# Side-chain preferences at a nanobody interface with a DUF4440 protein

The surface covered by this nanobody on its target, a bacterial DUF4440 domain-containing protein, spans a helix, several strands and the loops between them. Aromatic and aliphatic side chains make up much of it, interspersed with polar and charged groups. All structures and binding effects described here are model predictions, and experiments might show something different.

Target sequence: MSARDFINAYETALGTQNWASVAPLISEQAIVIFSNGALHAGKDAVRTAYERNFQAIQNETYQISNVRWLSETADSASYVFEFHWSGFIEGQPASGSGRGTTVLAREGNHWRLVGEHLGPKT

Starting nanobody: EVQLVESGGGLVQPGGSLTLSCAASNFSIIFFTMAWYRQAPGKKRELVAGIDIDGRTNYMDSVKGRFTISRDNAKNSVYLQMNSLRAEDTAVYYCAAELEFYPGFRYWGQGTLVTVSS

Predicted structure:
């Protein structure tokens, strides 16, 4: 499995809105910074933040596009991307887009997210 | 429709205090970071104080120690206690609800005017 296969797996896992599907893709030492600047360090904190987002947005779809790889080695990879999300908040349609940076590391035979920072396009 | 409604603004003397309130309707604040912004005439809107889902707070430097943000999830409301007010605190104050994950998605209130003047 290559680092490039991670993107489709991550997109698919997020689409389930189920942490059990996302958890295998997240490093124990992962750090995620959300668009509001909130930093969540470690897999437990990341779980809590992701599960809150799953509860906040109903029937969410999340799509990654315009991927540009910054580095790709046997054990480490990083890329920048654009994303688009849509769903419902309290029954009202909601959607948006942004840019992100993701850092992956190979942990044994698995590629895992070790860092991600989401933010605006402009 | 989703609404945030601010109240509690007014005219106050330097050194005085005000409490701003923000009531949310038609959505629950429990999934949002809540914030107060302000905008003085001819200036950009700036973040004054924020309070995240876990209750962690942040403040701009010039208000730290004087202003306190709090949230009451049961009342679906957010507050800004403003003490030791100064003329430079004069602005329209806006309540905002922000998603943690995604940028640029905010619900905004209509604002409440705070004037600090002798």
């Amino acid at each position: 499995m290559s680092a490039r296969d991670f993107i489709n797996a991550y997109e698919t896992a997020l689409g389930t809105q189920n942490w059990a599907s996302v958890a295998p893709l997240i490093s124990e030492q992962a750090i995620v910074i959300f668009s509001n600047g909130a930093l969540h360090a470690g897999k437990d904190a990341v779980r809590t933040a992701y599960e809150r987002n799953f509860q906040a947005i109903q029937n969410e779809t999340y799509q990654i596009s315009n991927v540009r790889w910054l580095s790709e080695t046997a054990d480490s990879a990083s890329y920048v991307f654009e994303f688009h999300w849509s769903g419902f908040i309290e029954g009202q349609p909601a959607s948006g887009s942004g840019r992100g940076t993701t850092v992956l590391a190979r942990e044994g035979n698995h590629w895992r997210l070790v860092g991600e920072h989401l933010g605006p396009k402009t | 429709e989703v609404q945030l409604v601010e109240s509690g603004g007014g005219l106050v003397q330097p050194g005085g205090s005000l409490t701003l309130s923000c009531a949310a309707s038609n959505f629950s604040i429990i999934f949002f970071t809540m914030a107060w912004y302000r905008q003085a005439p001819g200036k950009k809107r700036e973040l004054v104080a924020g309070i995240d889902i876990d209750g962690r707070t942040n403040y701009m430097d010039s208000v730290k120690g004087r202003f306190t943000i709090s949230r009451d999830n049961a009342k679906n409301s957010v507050y800004l206690q403003m003490n030791s007010l100064r003329a430079e605190d004069t602005a329209v104050y806006y309540c905002a609800a922000e998603l943690e994950f995604y940028p640029g998605f905010r619900y905004w209130g209509q604002g409440t005017l705070v004037t600090v003047s002798s």

Residues are numbered sequentially along each chain, without an antibody numbering scheme. At the start, the binder's CDR3 lies across target residues that include F34, Y50, F83, W85 and I89, while CDR1 and CDR2 reach the helix at target R52, Q55 and A56. Each step is made from, and compared with, the parent sequence, meaning the best design up to that point.

## CDR3 and the neighbouring CDR1 edge

The first step, Y102V, ranks far lower than the starting nanobody. In CDR3, binder Y102 lies against target I57, E60, Y62, F83 and W85 and forms a hydrogen bond with E60. With valine, the nanobody cannot be placed reliably on the target. This short, branched side chain presumably lacks both the reach of a ring and a polar group for the carboxylate. Tyrosine stays.

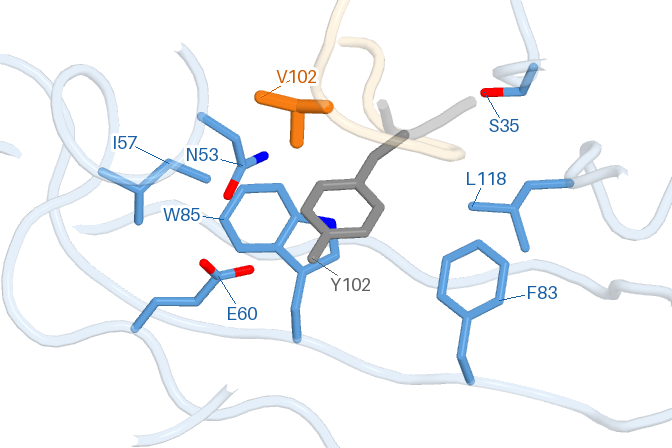
Y102V with target I57, E60, F83 and W85, showing the old side chain in gray, the new one in orange and target residues in blue. Only one of the repeated predictions is pictured each time, with dashes for its possible hydrogen bonds; the text counts only contacts that most of the models share.

Y107R, at the end of CDR3, is predicted to strengthen binding and enters the parent sequence. The tyrosine only grazes target I89, and the arginine is similarly marginal beside target P93. Elsewhere, binder E100 gains contact with target A38 and the backbone of binder P103 gains a hydrogen bond to target W85, while binder P103 and F105 lose target G119 and A94, respectively. The benefit may therefore come from how the whole loop settles.

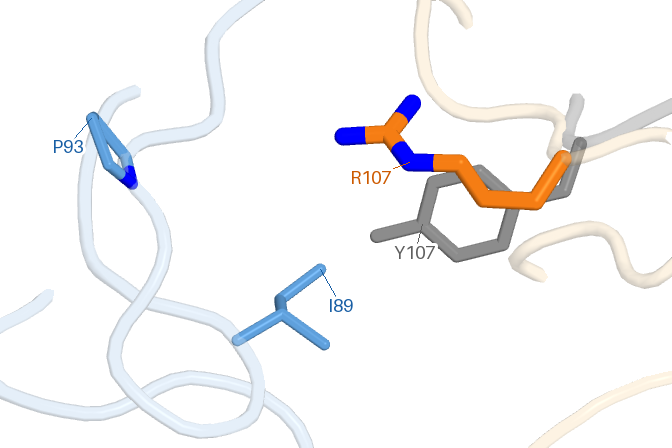
Y107R beside target I89 and P93.

With the double substitution F101Y/Y102V, predicted affinity falls sharply. Binder F101 normally sits among target F34, Y50, N53 and L118, with its backbone hydrogen-bonded to target S35, but the variant has no dependable bound arrangement. Since Y102V is damaging alone, this step cannot tell whether an added hydroxyl is tolerated at position 101. Neither change is kept.

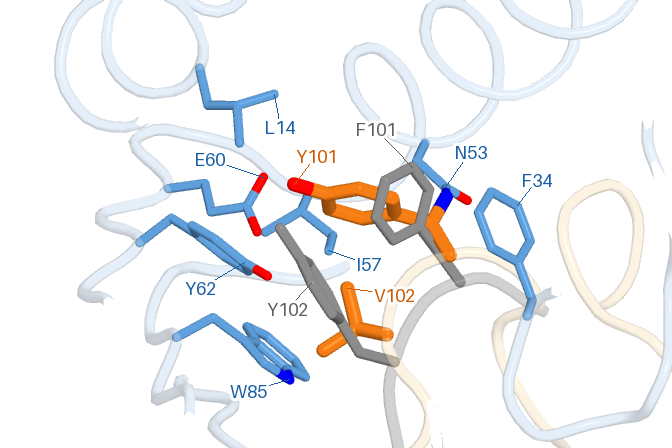
F101Y/Y102V among target F34, N53, I57, E60, Y62 and W85.

In CDR1, F27H underperforms in silico by a wide margin and is set aside. The phenylalanine merely brushes target I89 and E90, yet histidine leaves the binding geometry uncertain. Such light contacts do not explain the loss. One possibility is that the hydrophobic ring supports the shape of CDR1 in a way that a more polar residue cannot.

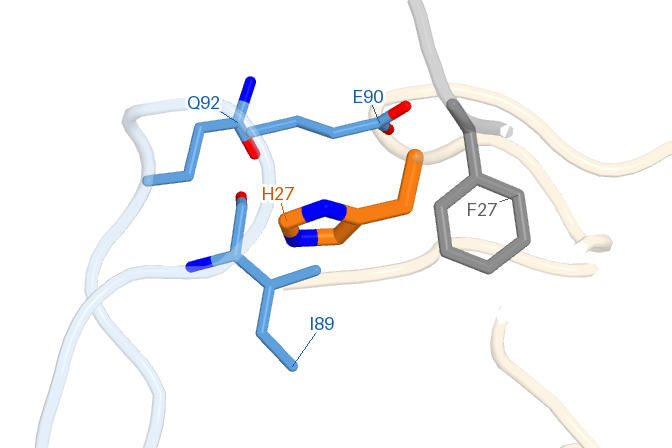
F27H near target I89, E90 and Q92.

F105R is expected to hurt binding severely, and the parent sequence stands. In CDR3, binder F105 rests on target W85 and I89, whereas arginine makes no lasting contact with the target. An indole and a branched hydrocarbon offer a good surface for a phenyl ring, and probably little compensation for taking a charged group out of water.

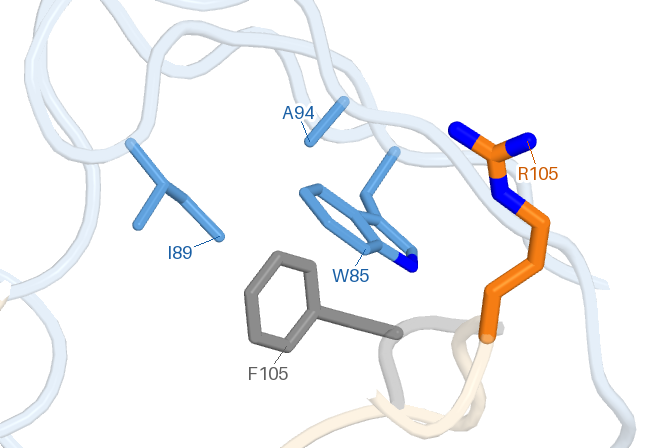
F105R with target W85, I89 and A94.

The combination S28T/Y102V ranks far below the parent sequence and is not retained. Binder S28 in CDR1 has only a glancing contact with target E90, while binder Y102 is extensively engaged around target E60 and W85. No reliable complex emerges for the variant. Loss of the tyrosine could account for the entire result, leaving the effect of threonine unknown.

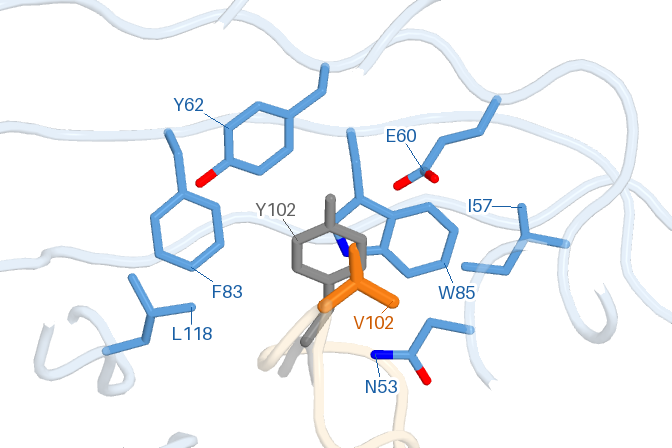
The Y102V substitution of this pair, with target I57, E60, Y62, F83 and W85.

N26F/F105D is predicted to weaken binding, so the parent sequence is unchanged. Phenylalanine at binder position 26 gives up the asparagine's faint contact with target E90. Aspartate at 105 still meets target W85 but no longer reaches I89. Binder F101 also loses target L118, although the backbone of binder S28 gains a hydrogen bond to target E90. Poorer hydrophobic coverage at 105 would agree with the F105R result, but the two substitutions are not separated here.

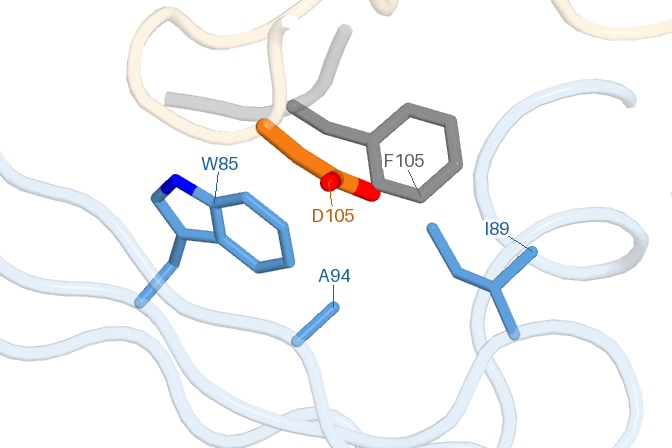
The F105D substitution of this pair, beside target W85, I89 and A94.

## The helix face and the centre of CDR3

F101M outperforms the parent sequence in silico and is carried forward alongside Y107R. Methionine touches the same target residues as phenylalanine, namely F34, Y50, N53 and L118, and preserves the backbone hydrogen bonds to target S35. The contacts alone thus leave the gain unexplained. A flexible, unbranched hydrophobic chain may fit between helix and strands more comfortably than a rigid ring.

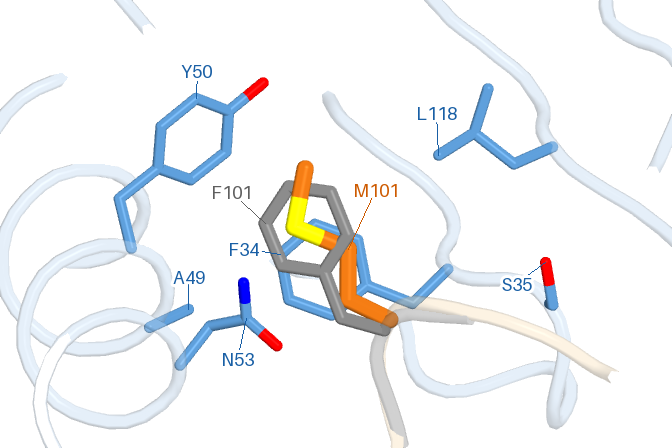
F101M among target F34, S35, Y50, N53 and L118.

Predicted affinity is essentially unchanged by I53V in CDR2. Both side chains lie against target R52 on the helix, which suggests that the extra carbon of isoleucine contributes little. The parent sequence keeps isoleucine.

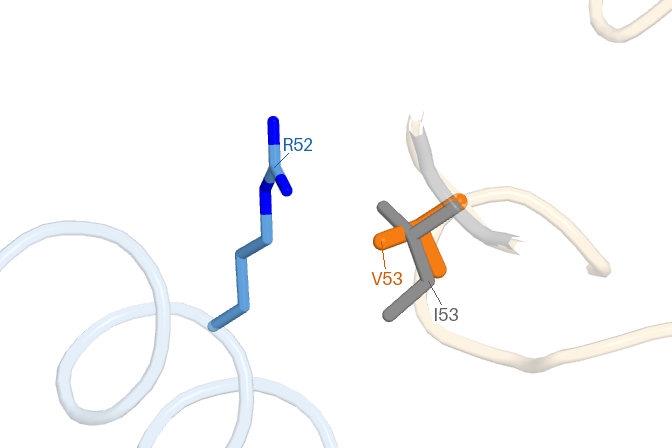
I53V next to target R52.

G104M is predicted to weaken binding greatly and is not adopted. The CDR3 glycine lightly touches target W85, S95 and G96. Methionine reaches target S97, and binder F105 regains target A94, but other interactions give way: binder M101 loses its backbone-to-backbone hydrogen bond with target S35, binder Y102 loses target L118, and binder F32 loses target A56. The small size or backbone freedom of glycine likely lets its neighbours seat properly, an advantage that a new side-chain contact does not replace.

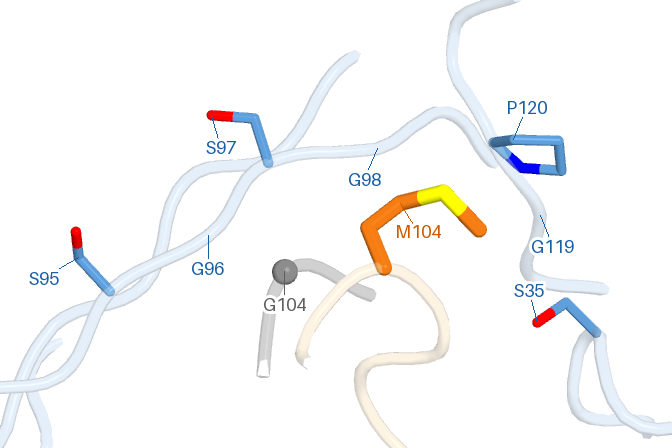
G104M with target S35, S95, G96 and S97.

For E100H/G104K, predicted affinity falls steeply, and both substitutions are dropped. Binder E100 contacts target F34, N36 and A38, pairs its backbone with those of target S35 and N36, and hydrogen-bonds to target H40. The variant yields no trustworthy placement. Histidine may disturb this network, and lysine may crowd the glycine position as methionine appears to, but their shares cannot be assigned.

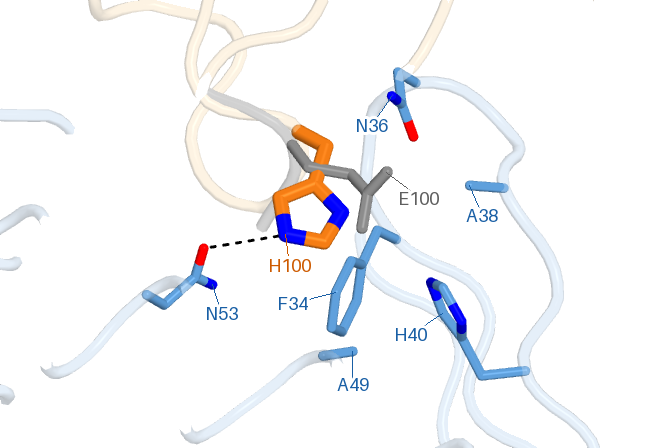
The E100H substitution of this pair, near target F34, N36, A38 and H40.

## Around target E90 and E60

F27R ranks much lower than the parent sequence, which retains phenylalanine. Arginine turns a marginal contact with target I89 and E90 into direct packing and a salt bridge with E90, while binder F32 loses target A56. As with histidine, the cost may lie in removing hydrophobic support from CDR1. An exposed salt bridge often yields little net energy, because both partners are already well solvated.

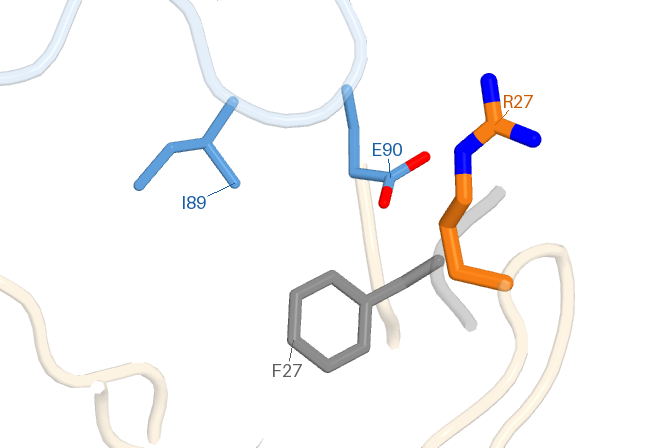
F27R beside target I89 and E90.

Y102V, now made in the background containing M101 and R107, underperforms heavily in silico and is discarded. The tyrosine here spans target I57, E60, Y62, F83, W85 and L118, and with valine the bound position is again unresolved. The two retained substitutions evidently do not make up for its removal.

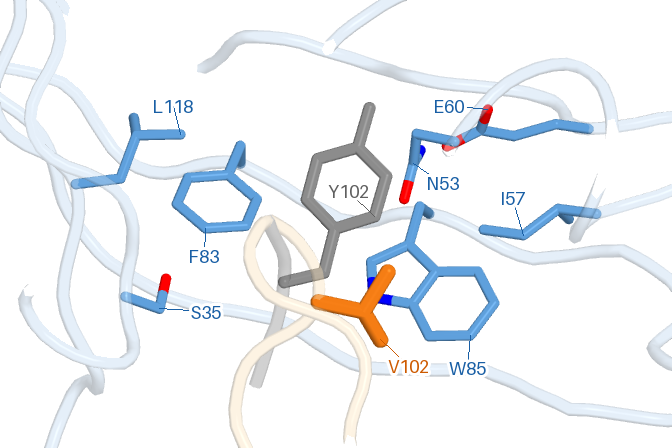
Y102V amid target I57, E60, F83, W85 and L118.

With Y102I, predicted affinity falls far below that of the parent sequence, so tyrosine remains. No convincing complex is obtained. Isoleucine is larger than valine, but it offers neither a flat ring for the target's aromatic residues nor a hydrogen bond to target E60. Hydrophobicity alone appears insufficient at this site.

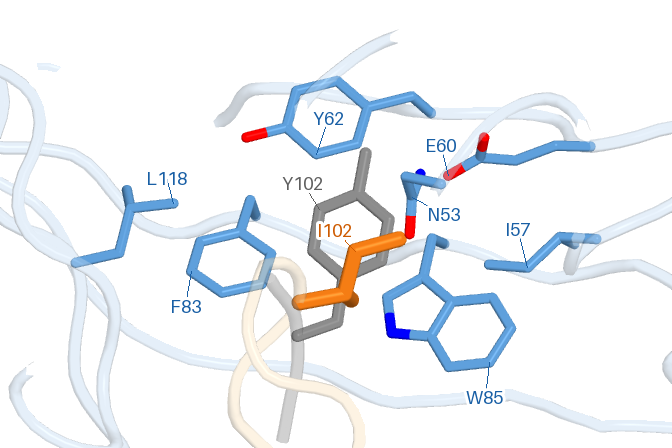
Y102I with target E60, Y62, F83 and W85.

F27R/M101I is expected to hurt binding substantially and is not carried forward. The parent's light contact from binder F27 to target I89 and E90, and the fit of binder M101 against target F34, Y50, N53 and L118, give way to an uncertain arrangement. Branching close to the backbone might be awkward at 101, but F27R is so unfavourable alone that isoleucine cannot be judged.

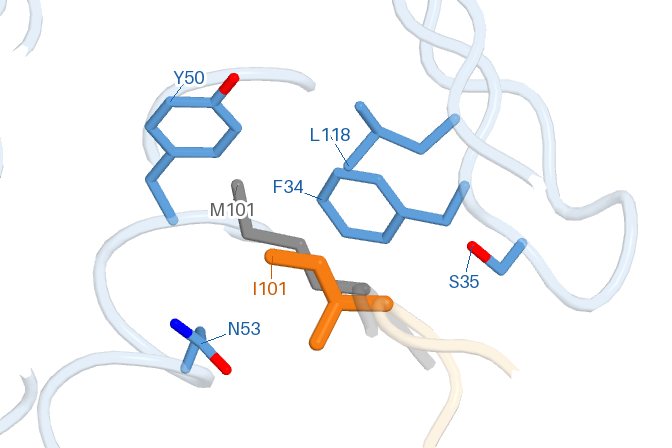
The M101I substitution of this pair, among target F34, S35, Y50, N53 and L118.

## CDR2 and the target segment from N36 to L39

T33A/D52Y ranks higher and becomes the parent sequence. In CDR1, alanine gives up the hydrogen bond from binder T33 to target N36 and keeps only slight contact. In CDR2, where binder D52 has no persistent partner on the target, tyrosine lies along target N36, G37 and A38 and hydrogen-bonds to the N36 backbone. The small glycine and alanine plausibly leave room for a ring to approach the main chain.

The gain comes despite the loss of the salt bridge from binder D54 to target R52 and of the contact from binder F32 to target A56. The tyrosine's new interactions are an appealing explanation, but neither substitution is tested alone, so the credit belongs to the pair.

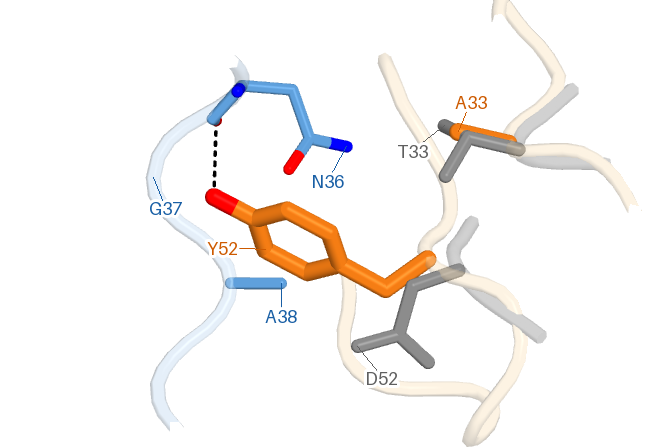
T33A/D52Y alongside target N36, G37 and A38.

R56Y, also in CDR2, ranks about level with the parent sequence and is not taken up. The arginine skims target A38 and L39, whereas tyrosine finds no stable contact, and binder Y52 loses its packing against target N36. Position 56 seems too peripheral for this exchange to matter much.

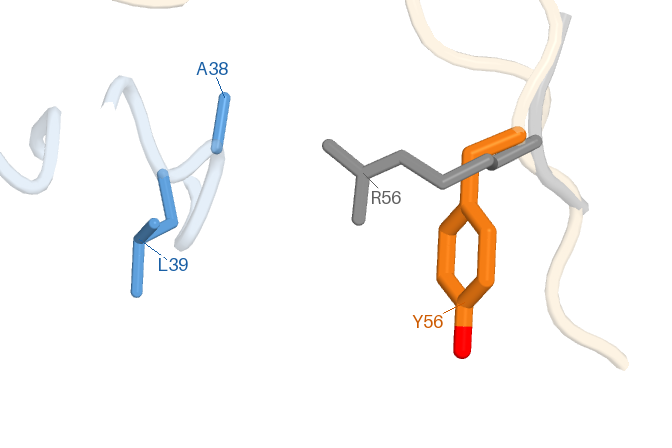
R56Y near target A38 and L39.

## The CDR1 rim and the aromatic pocket

N26Y is expected neither to help nor to hurt, and asparagine is kept. Either residue makes only passing contact with target E90, so the added ring probably remains largely in solvent. This tolerance is consistent with F105D being the costly half of N26F/F105D, without proving it.

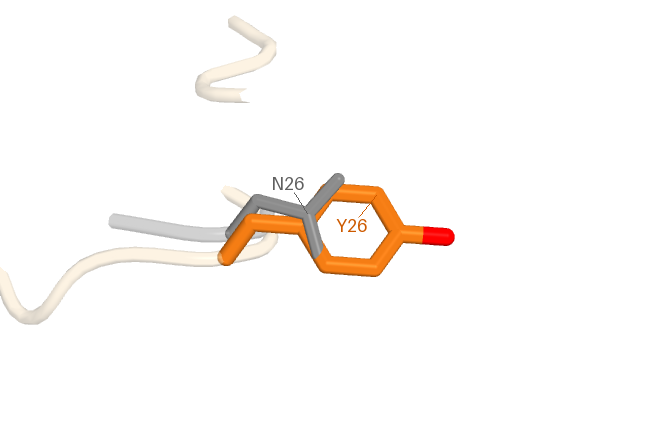
N26Y on the binder, with no target residue close enough to be drawn.

Y102H performs about as well as the parent sequence in silico, and tyrosine is retained. Histidine preserves the hydrogen bond to target E60 and the packing against target Y62 and W85, though it no longer reaches target I57, F83 or L118. Binder F32 regains target A56, while binder M101 loses target Y50. Set beside valine and isoleucine, this result suggests that an aromatic ring able to donate a hydrogen bond matters more than hydrophobic bulk, although the variants do not separate the ring from the bond.

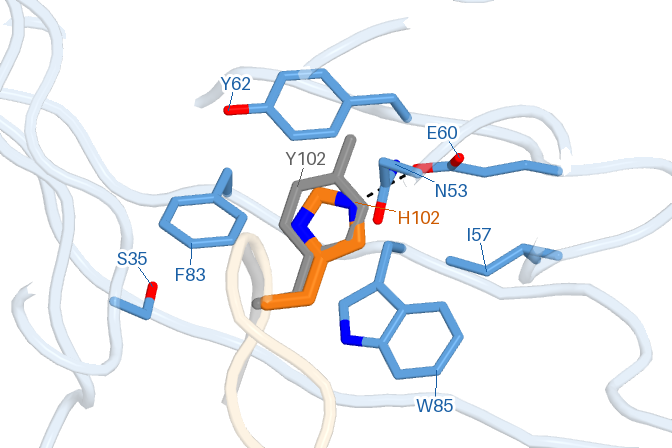
Y102H with target I57, E60, Y62, F83 and W85.

## The interface as a whole

The best design of the series carries T33A/D52Y/F101M/Y107R. It ranks far higher than the starting nanobody, and its interface is predicted with confidence.

Final sequence: EVQLVESGGGLVQPGGSLTLSCAASNFSIIFFAMAWYRQAPGKKRELVAGIYIDGRTNYMDSVKGRFTISRDNAKNSVYLQMNSLRAEDTAVYYCAAELEMYPGFRRWGQGTLVTVSS

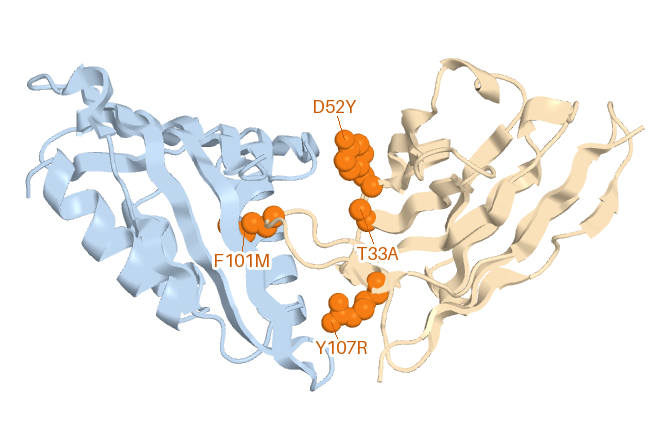
The whole final complex, with the target in pale blue, the binder in pale orange and the side chains that differ from the start as orange spheres.

The predictions favour an interface carried by binder residues 99 to 105 of CDR3. Binder L99 and F105 cover target W85 and I89 with hydrophobic side chains, while the backbones of binder E100, M101 and P103 supply hydrogen bonds to target S35, N36 and W85. Methionine is preferred to phenylalanine at 101. Position 102 calls for a ring that can hydrogen-bond to target E60, either tyrosine or histidine, and 104 is best left as glycine.

Around this core, the favoured binder has phenylalanine at 27, arginine at 107, and alanine at 33 together with tyrosine at 52. Positions 26, 53 and 56 accept the single substitutions tried without clear gain. The changes to avoid, according to the predictions, are branched aliphatic residues at 102, a long side chain at 104, charge at 105, and polar or charged replacements at 27, even one that adds a salt bridge.